# Tuning an antibody against an ArsR-type helix-turn-helix protein

The target is an HTH arsR-type domain-containing protein from the Parcubacteria group, or possibly one domain of it. The site spans a helical surface, two short stretches of strand and the neighboring loops.

Target sequence: MQKLEKAFKALANTKRLQIIRFLLKNKGMSVGEIAEEIETSLKSTSKHLLTLYHAEFLEKDRVHGLTLYNLSGNLGDVERMAVNSIQKHKG

The binder is an antibody Fv with these starting sequences: VH: EVQLQESGPGLVKPSETLSLTCTVSGFSLSFFVFSWVRQPPGKGLEWLGVMWAEGRTEYNSVFKSRLTISKDNSKNQVSLKLSSVTAADTAVYYCARLYAYGLEFLYWGQGTLVTVSS VL: DIVLTQSPDSLAVSLGERATINCRASESLMNDGESALHWFQQKPGQPPKLLIYRNSNRASGIPDRFSGSGSRTDFTLTISSLQAEDVAVYYCHQNYYPPSTFGGGTKVEIK

Binder residues are marked heavy or light and numbered sequentially along each chain. Each trial mutates the best design so far, called the reference. All structures and binding effects here are computed rather than measured, and may be mistaken.

## Heavy Y to T at position 101

In CDR-H3, heavy Y101 rests against target K27, G28 and L68. What happens when it becomes threonine?

The mutation is predicted to be severely damaging. The variant cannot be placed reliably on the target, perhaps because threonine is too short to cover the surface under the ring.

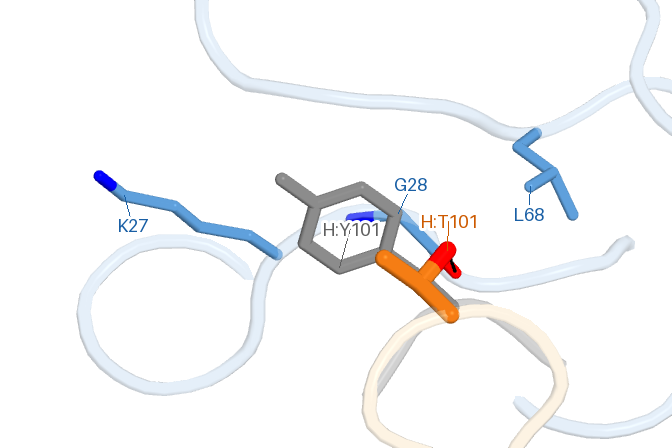
Heavy Y to T at position 101, with the old side chain gray, the new one orange, and target K27, G28 and L68 blue. Dashes in these pictures mark polar contacts in a single prediction; the text counts only contacts that most of the models share.

## Light D to E at position 32

Light D32, in CDR-L1, forms a salt bridge with target K27. Does a longer acid change anything?

Glutamate is predicted to be tolerated, with no real gain, so the reference stays. It only grazes target K27, which suggests that the original bridge contributes little.

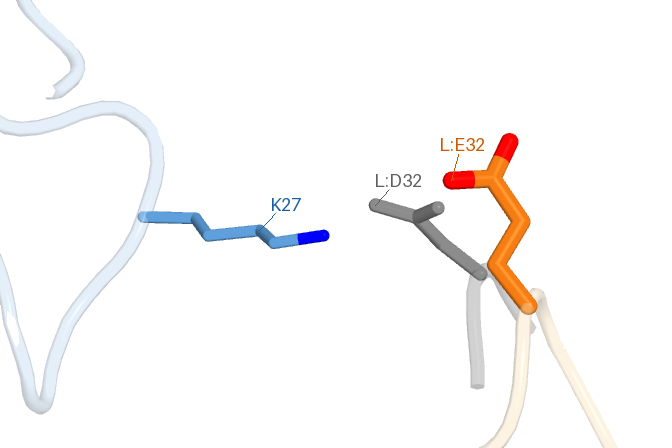
Light D to E at position 32, beside target K27.

## Heavy E to L at position 54

Heavy E54, in CDR-H2, lies against target H64. How does a hydrophobic leucine fare there?

It is predicted to be damaging. No dependable binding arrangement emerges, so it is only a guess that this position prefers a polar side chain.

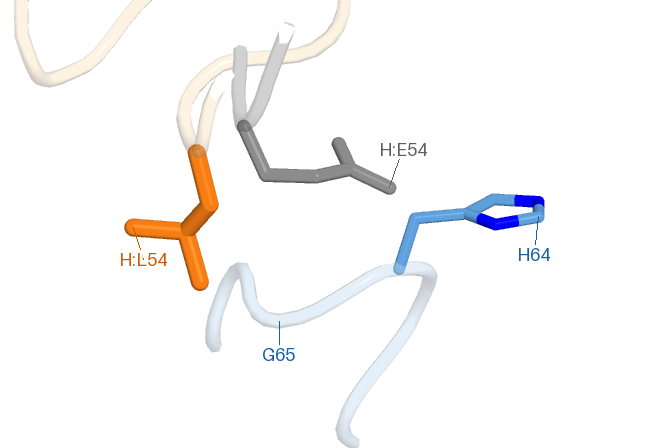
Heavy E to L at position 54, with target H64 and G65.

## Light N to S at position 95

Light N95, in CDR-L3, has no lasting contact with the target. Does a change to serine matter?

The mutation is predicted to be advantageous and joins the reference. Serine makes no lasting contact either, so the contacts do not explain the gain.

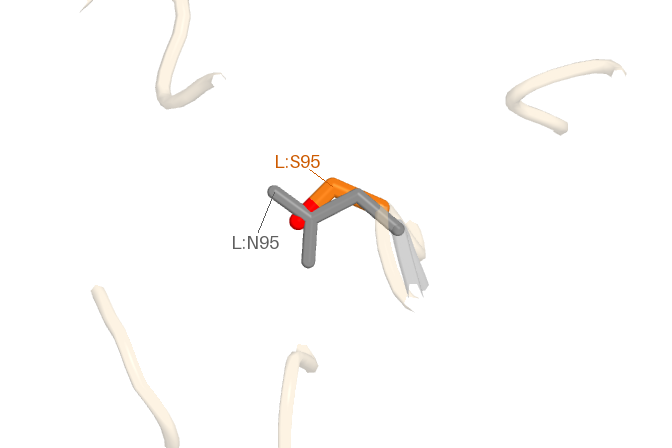
Light N to S at position 95, with no target residue near enough to draw.

## Heavy A to L at position 53, light D to L at 32 and light R to G at 58

Heavy A53, in CDR-H2, touches target L66, light D32 pairs with target K27, and light R58, in CDR-L2, has no regular target partner. What comes of two leucines and a glycine in their places?

The combination is predicted to be very damaging, and it yields no trustworthy complex. Crowding near target L66 is plausible, but this trial cannot separate the three mutations.

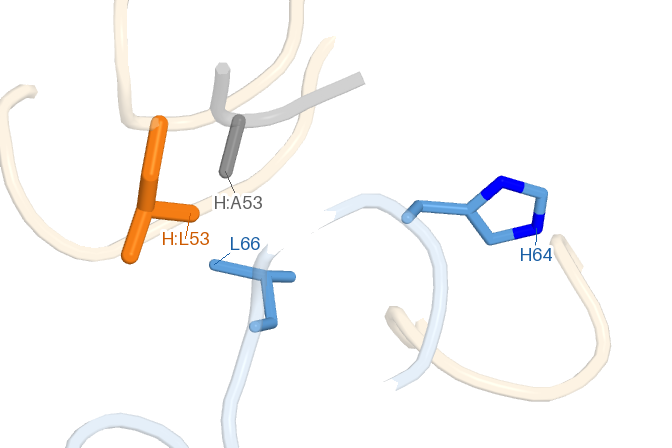
Heavy A to L at position 53, with target H64 and L66.

## Heavy F to Y at position 27, R to N at 56 and R to I at 97

Heavy F27 (CDR-H1) brushes target E36, heavy R56 (CDR-H2) hydrogen-bonds to target H64, and heavy R97 (CDR-H3) forms a salt bridge with target E36. How do tyrosine, asparagine and isoleucine compare?

Together they are predicted to be highly damaging. The binder's placement becomes uncertain. Removing two arginines with polar partners is a likely cause, although neither can be singled out.

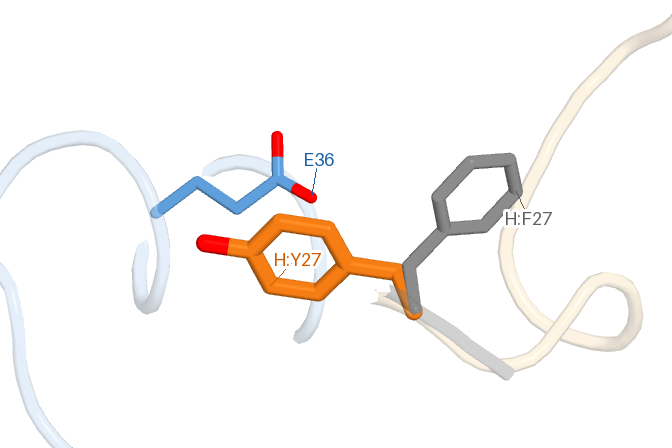
Heavy F to Y at position 27 near target E36, with the variant laid onto the earlier design's pose.

## Heavy F to Y at position 31, W to Y at 52 and Y to R at 99

Heavy F31 (CDR-H1) meets target L42, heavy W52 (CDR-H2) leans on target H64, and heavy Y99 (CDR-H3) covers target M29 and E33. What if the first two become tyrosine and the third arginine?

This set is predicted to be advantageous, and all three mutations carry forward. Heavy Y31 reaches target V31 as well as L42, heavy Y52 stays against target H64, and heavy R99 only skims target M29 and E33.

Elsewhere, heavy F27 settles onto target A35 and E36, and heavy L103 meets target H64 as heavy E54 leaves it. Light D32 and R54 lose their bonds to target K27 and the K25 backbone. Broader heavy-chain packing may outweigh these losses, but no single mutation can take the credit.

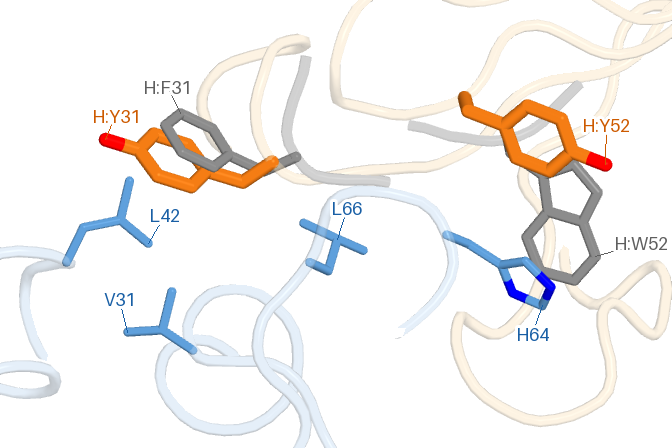
Heavy F to Y at position 31 and W to Y at 52, with target V31, L42, H64 and L66.

## Heavy Y to R at position 101

Heavy Y101 now hydrogen-bonds to target K27 while lying across K27, G28 and L68. Can arginine do that job?

The swap is predicted to be damaging. Arginine touches the same residues, but the hydrogen bond disappears, as do a salt bridge from light E34 to target K27 and the contact of heavy E54 with target G65. In this setting, a positive charge may sit poorly beside the lysine.

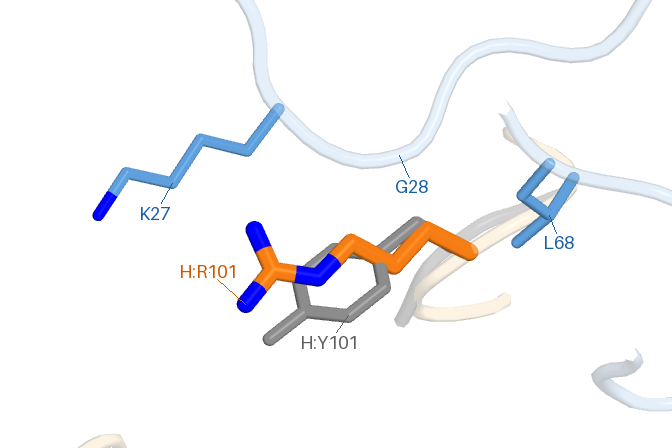
Heavy Y to R at position 101, with target K27, G28 and L68.

## Heavy A to L at position 53

The methyl group of heavy A53 sits against target L66. What does leucine do here on its own?

Alone, it is predicted to be severely damaging. Leucine still touches target L66, now joined by heavy V33, but heavy F27 loses its packing against target A35 and E36. The extra bulk may lever the binder away from the helix.

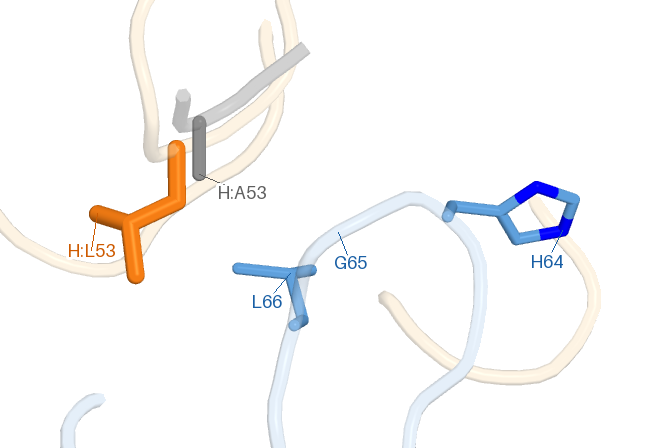
Heavy A to L at position 53, with target H64, G65 and L66.

## Heavy E to D at position 54

In the reference, heavy E54 lies against target G65. What follows from shortening it to aspartate?

The shorter acid is predicted to be advantageous and enters the reference. It keeps the contact with target G65, which heavy A53 now touches too, suggesting a closer fit between the two loops.

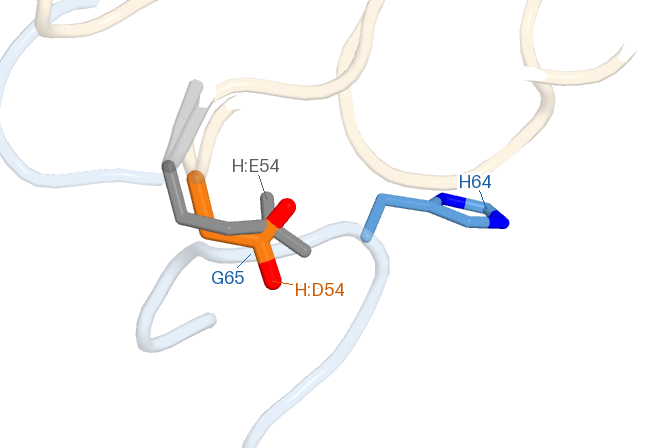
Heavy E to D at position 54, with target H64 and G65.

## Heavy R to N at position 56

Heavy R56 now makes only glancing contact with target H64 and G65. Does asparagine serve as well?

This mutation is predicted to be damaging. Asparagine has no stable target contact, and heavy A53 loses both its backbone hydrogen bond with target H64 and its contact with G65. The arginine may help position CDR-H2.

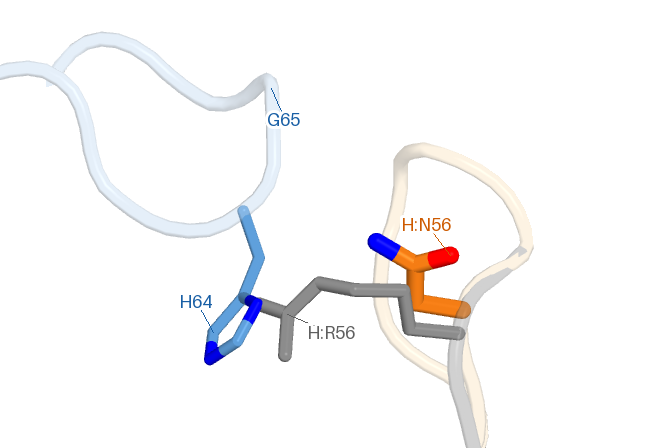
Heavy R to N at position 56, with target H64 and G65.

## Heavy Y to R at position 52

Heavy Y52 presses against target H64. How does the interface respond to arginine here?

The result is predicted to be strongly damaging. Arginine hardly reaches the histidine, heavy A100 loses its backbone hydrogen bond to it, and heavy A53 parts from target G65. An aromatic ring probably supports this loop better than a flexible, charged chain.

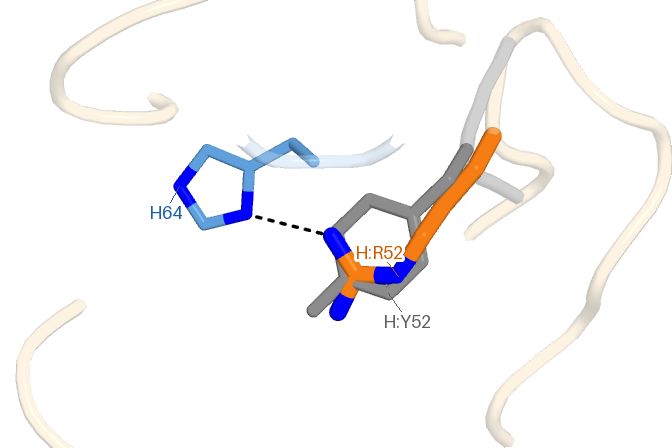
Heavy Y to R at position 52, beside target H64.

## Heavy S to D at position 28, heavy F to W at 32 and light Y to E at 53

In CDR-H1, heavy S28 has no persistent target contact, while heavy F32 covers target G32 and E36. Light Y53, in the framework, grazes target N26. What do two acids and a larger ring bring?

The trio is predicted to be damaging. Neither acid engages the target, though heavy W32 adds target E33 and heavy R99 gains target M29. Heavy A53 and A100 lose their backbone hydrogen bonds to target H64, and heavy A53 leaves target G65. The losses at this loop may outweigh the added packing.

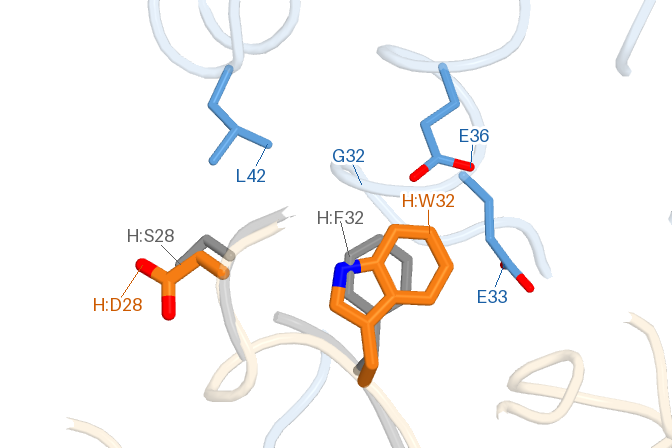
Heavy F to W at position 32 and S to D at 28, with target G32, E33, E36 and L42.

## Heavy V to T at position 33, A to K at 53 and D to S at 54

Heavy V33, in CDR-H1, skims target H64 and L66. Heavy A53 shares a backbone hydrogen bond with target H64 and touches G65 and L66, while heavy D54 also meets target G65. What happens with threonine, lysine and serine?

These mutations are predicted to be very damaging. The binder sits differently, with heavy K53 in a salt bridge with target E37, heavy S54 hydrogen-bonded to target E39, and heavy T33 brushing target E36. The new polar bonds apparently cannot replace the earlier fit.

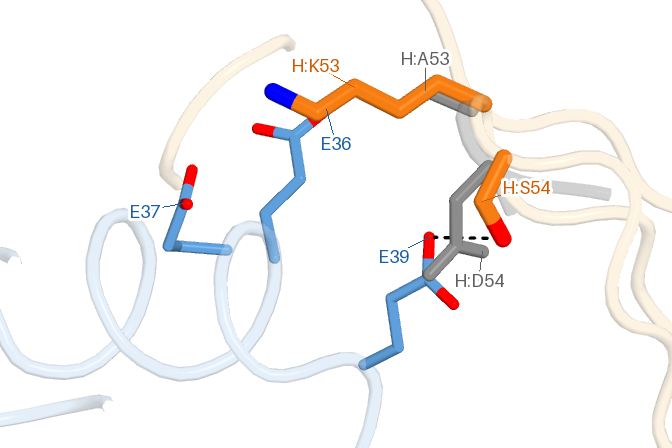
Heavy A to K at position 53 and D to S at 54, with target E36, E37 and E39 and the old binder laid onto the new pose.

## Heavy V to I at position 33, Y to R at 101 and G to T at 102

Heavy V33 just reaches target H64 and L66, heavy Y101 covers target K27, G28 and L68, and its CDR-H3 neighbor G102 has no consistent target partner. How do isoleucine, arginine and threonine fare together?

The combination is predicted to be advantageous and becomes the reference. Heavy I33 nestles against target H64 and L66. Heavy R101 keeps the tyrosine's packing partners and hydrogen-bonds to the backbone of target K27, despite their like charges, while heavy T102 makes no lasting contact.

Heavy R99 gains a salt bridge with target E33, whereas light E34 loses its bridge to target K27 and heavy A53 leaves target G65. Since heavy R101 alone is predicted to be damaging, the gain probably depends on one or both companion mutations.

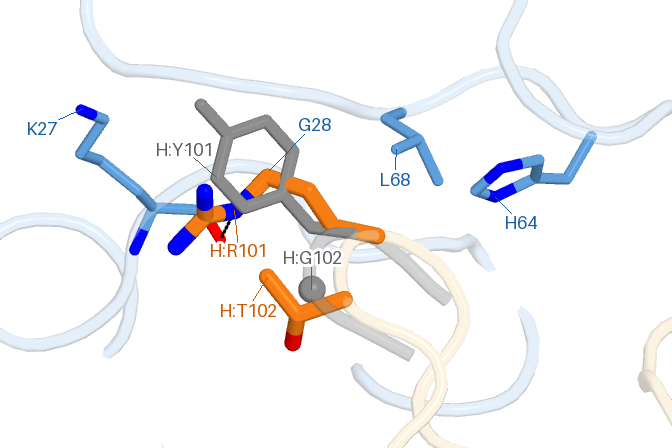
Heavy Y to R at position 101 and G to T at 102, with target K27, G28, H64 and L68.

## What the target wants from a binder

This last reference is the best design overall. It is predicted to bind far better than the start, with a confidently modelled interface, and it carries light S95 and heavy Y31, I33, Y52, D54, R99, R101 and T102.

Final sequences: VH: EVQLQESGPGLVKPSETLSLTCTVSGFSLSYFIFSWVRQPPGKGLEWLGVMYADGRTEYNSVFKSRLTISKDNSKNQVSLKLSSVTAADTAVYYCARLRARTLEFLYWGQGTLVTVSS VL: DIVLTQSPDSLAVSLGERATINCRASESLMNDGESALHWFQQKPGQPPKLLIYRNSNRASGIPDRFSGSGSRTDFTLTISSLQAEDVAVYYCHQSYYPPSTFGGGTKVEIK

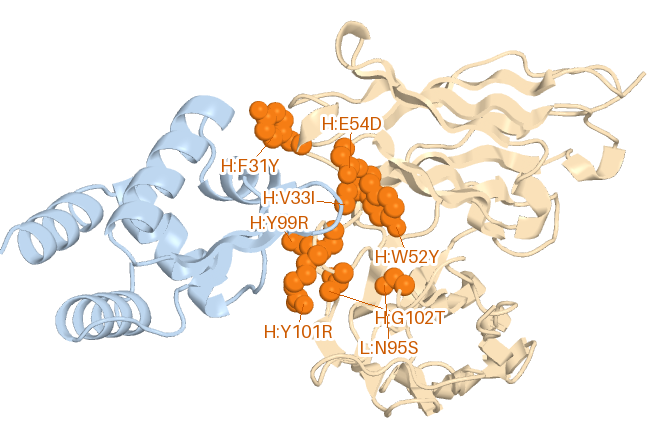
The final complex, with the target pale blue, the binder pale orange and side chains that differ from the start as orange spheres.

The predictions favor an interface carried by the heavy chain. Aromatic rings at heavy 27, 31 and 32 cover the target's helical surface, and heavy R97 and R99 pair with target E36 and E33, although none of these positions is tested alone.

Around target H64, G65 and L66, they favor a close fit, with an aromatic ring at heavy 52, a small alanine at 53, a short acid at 54 and arginine at 56. Heavy I33 and L103 add hydrophobic packing, and the backbone of heavy A100 bonds to target E33 and H64. Target K27, G28 and L68 appear to need a large side chain at heavy 101, either tyrosine or, alongside heavy I33 and T102, arginine.

The predictions argue against bulk at heavy 53, arginine at 52, leucine at 54, asparagine at 56 and threonine at 101. They also disfavor gaining contacts elsewhere at the cost of the backbone hydrogen bonds to target H64.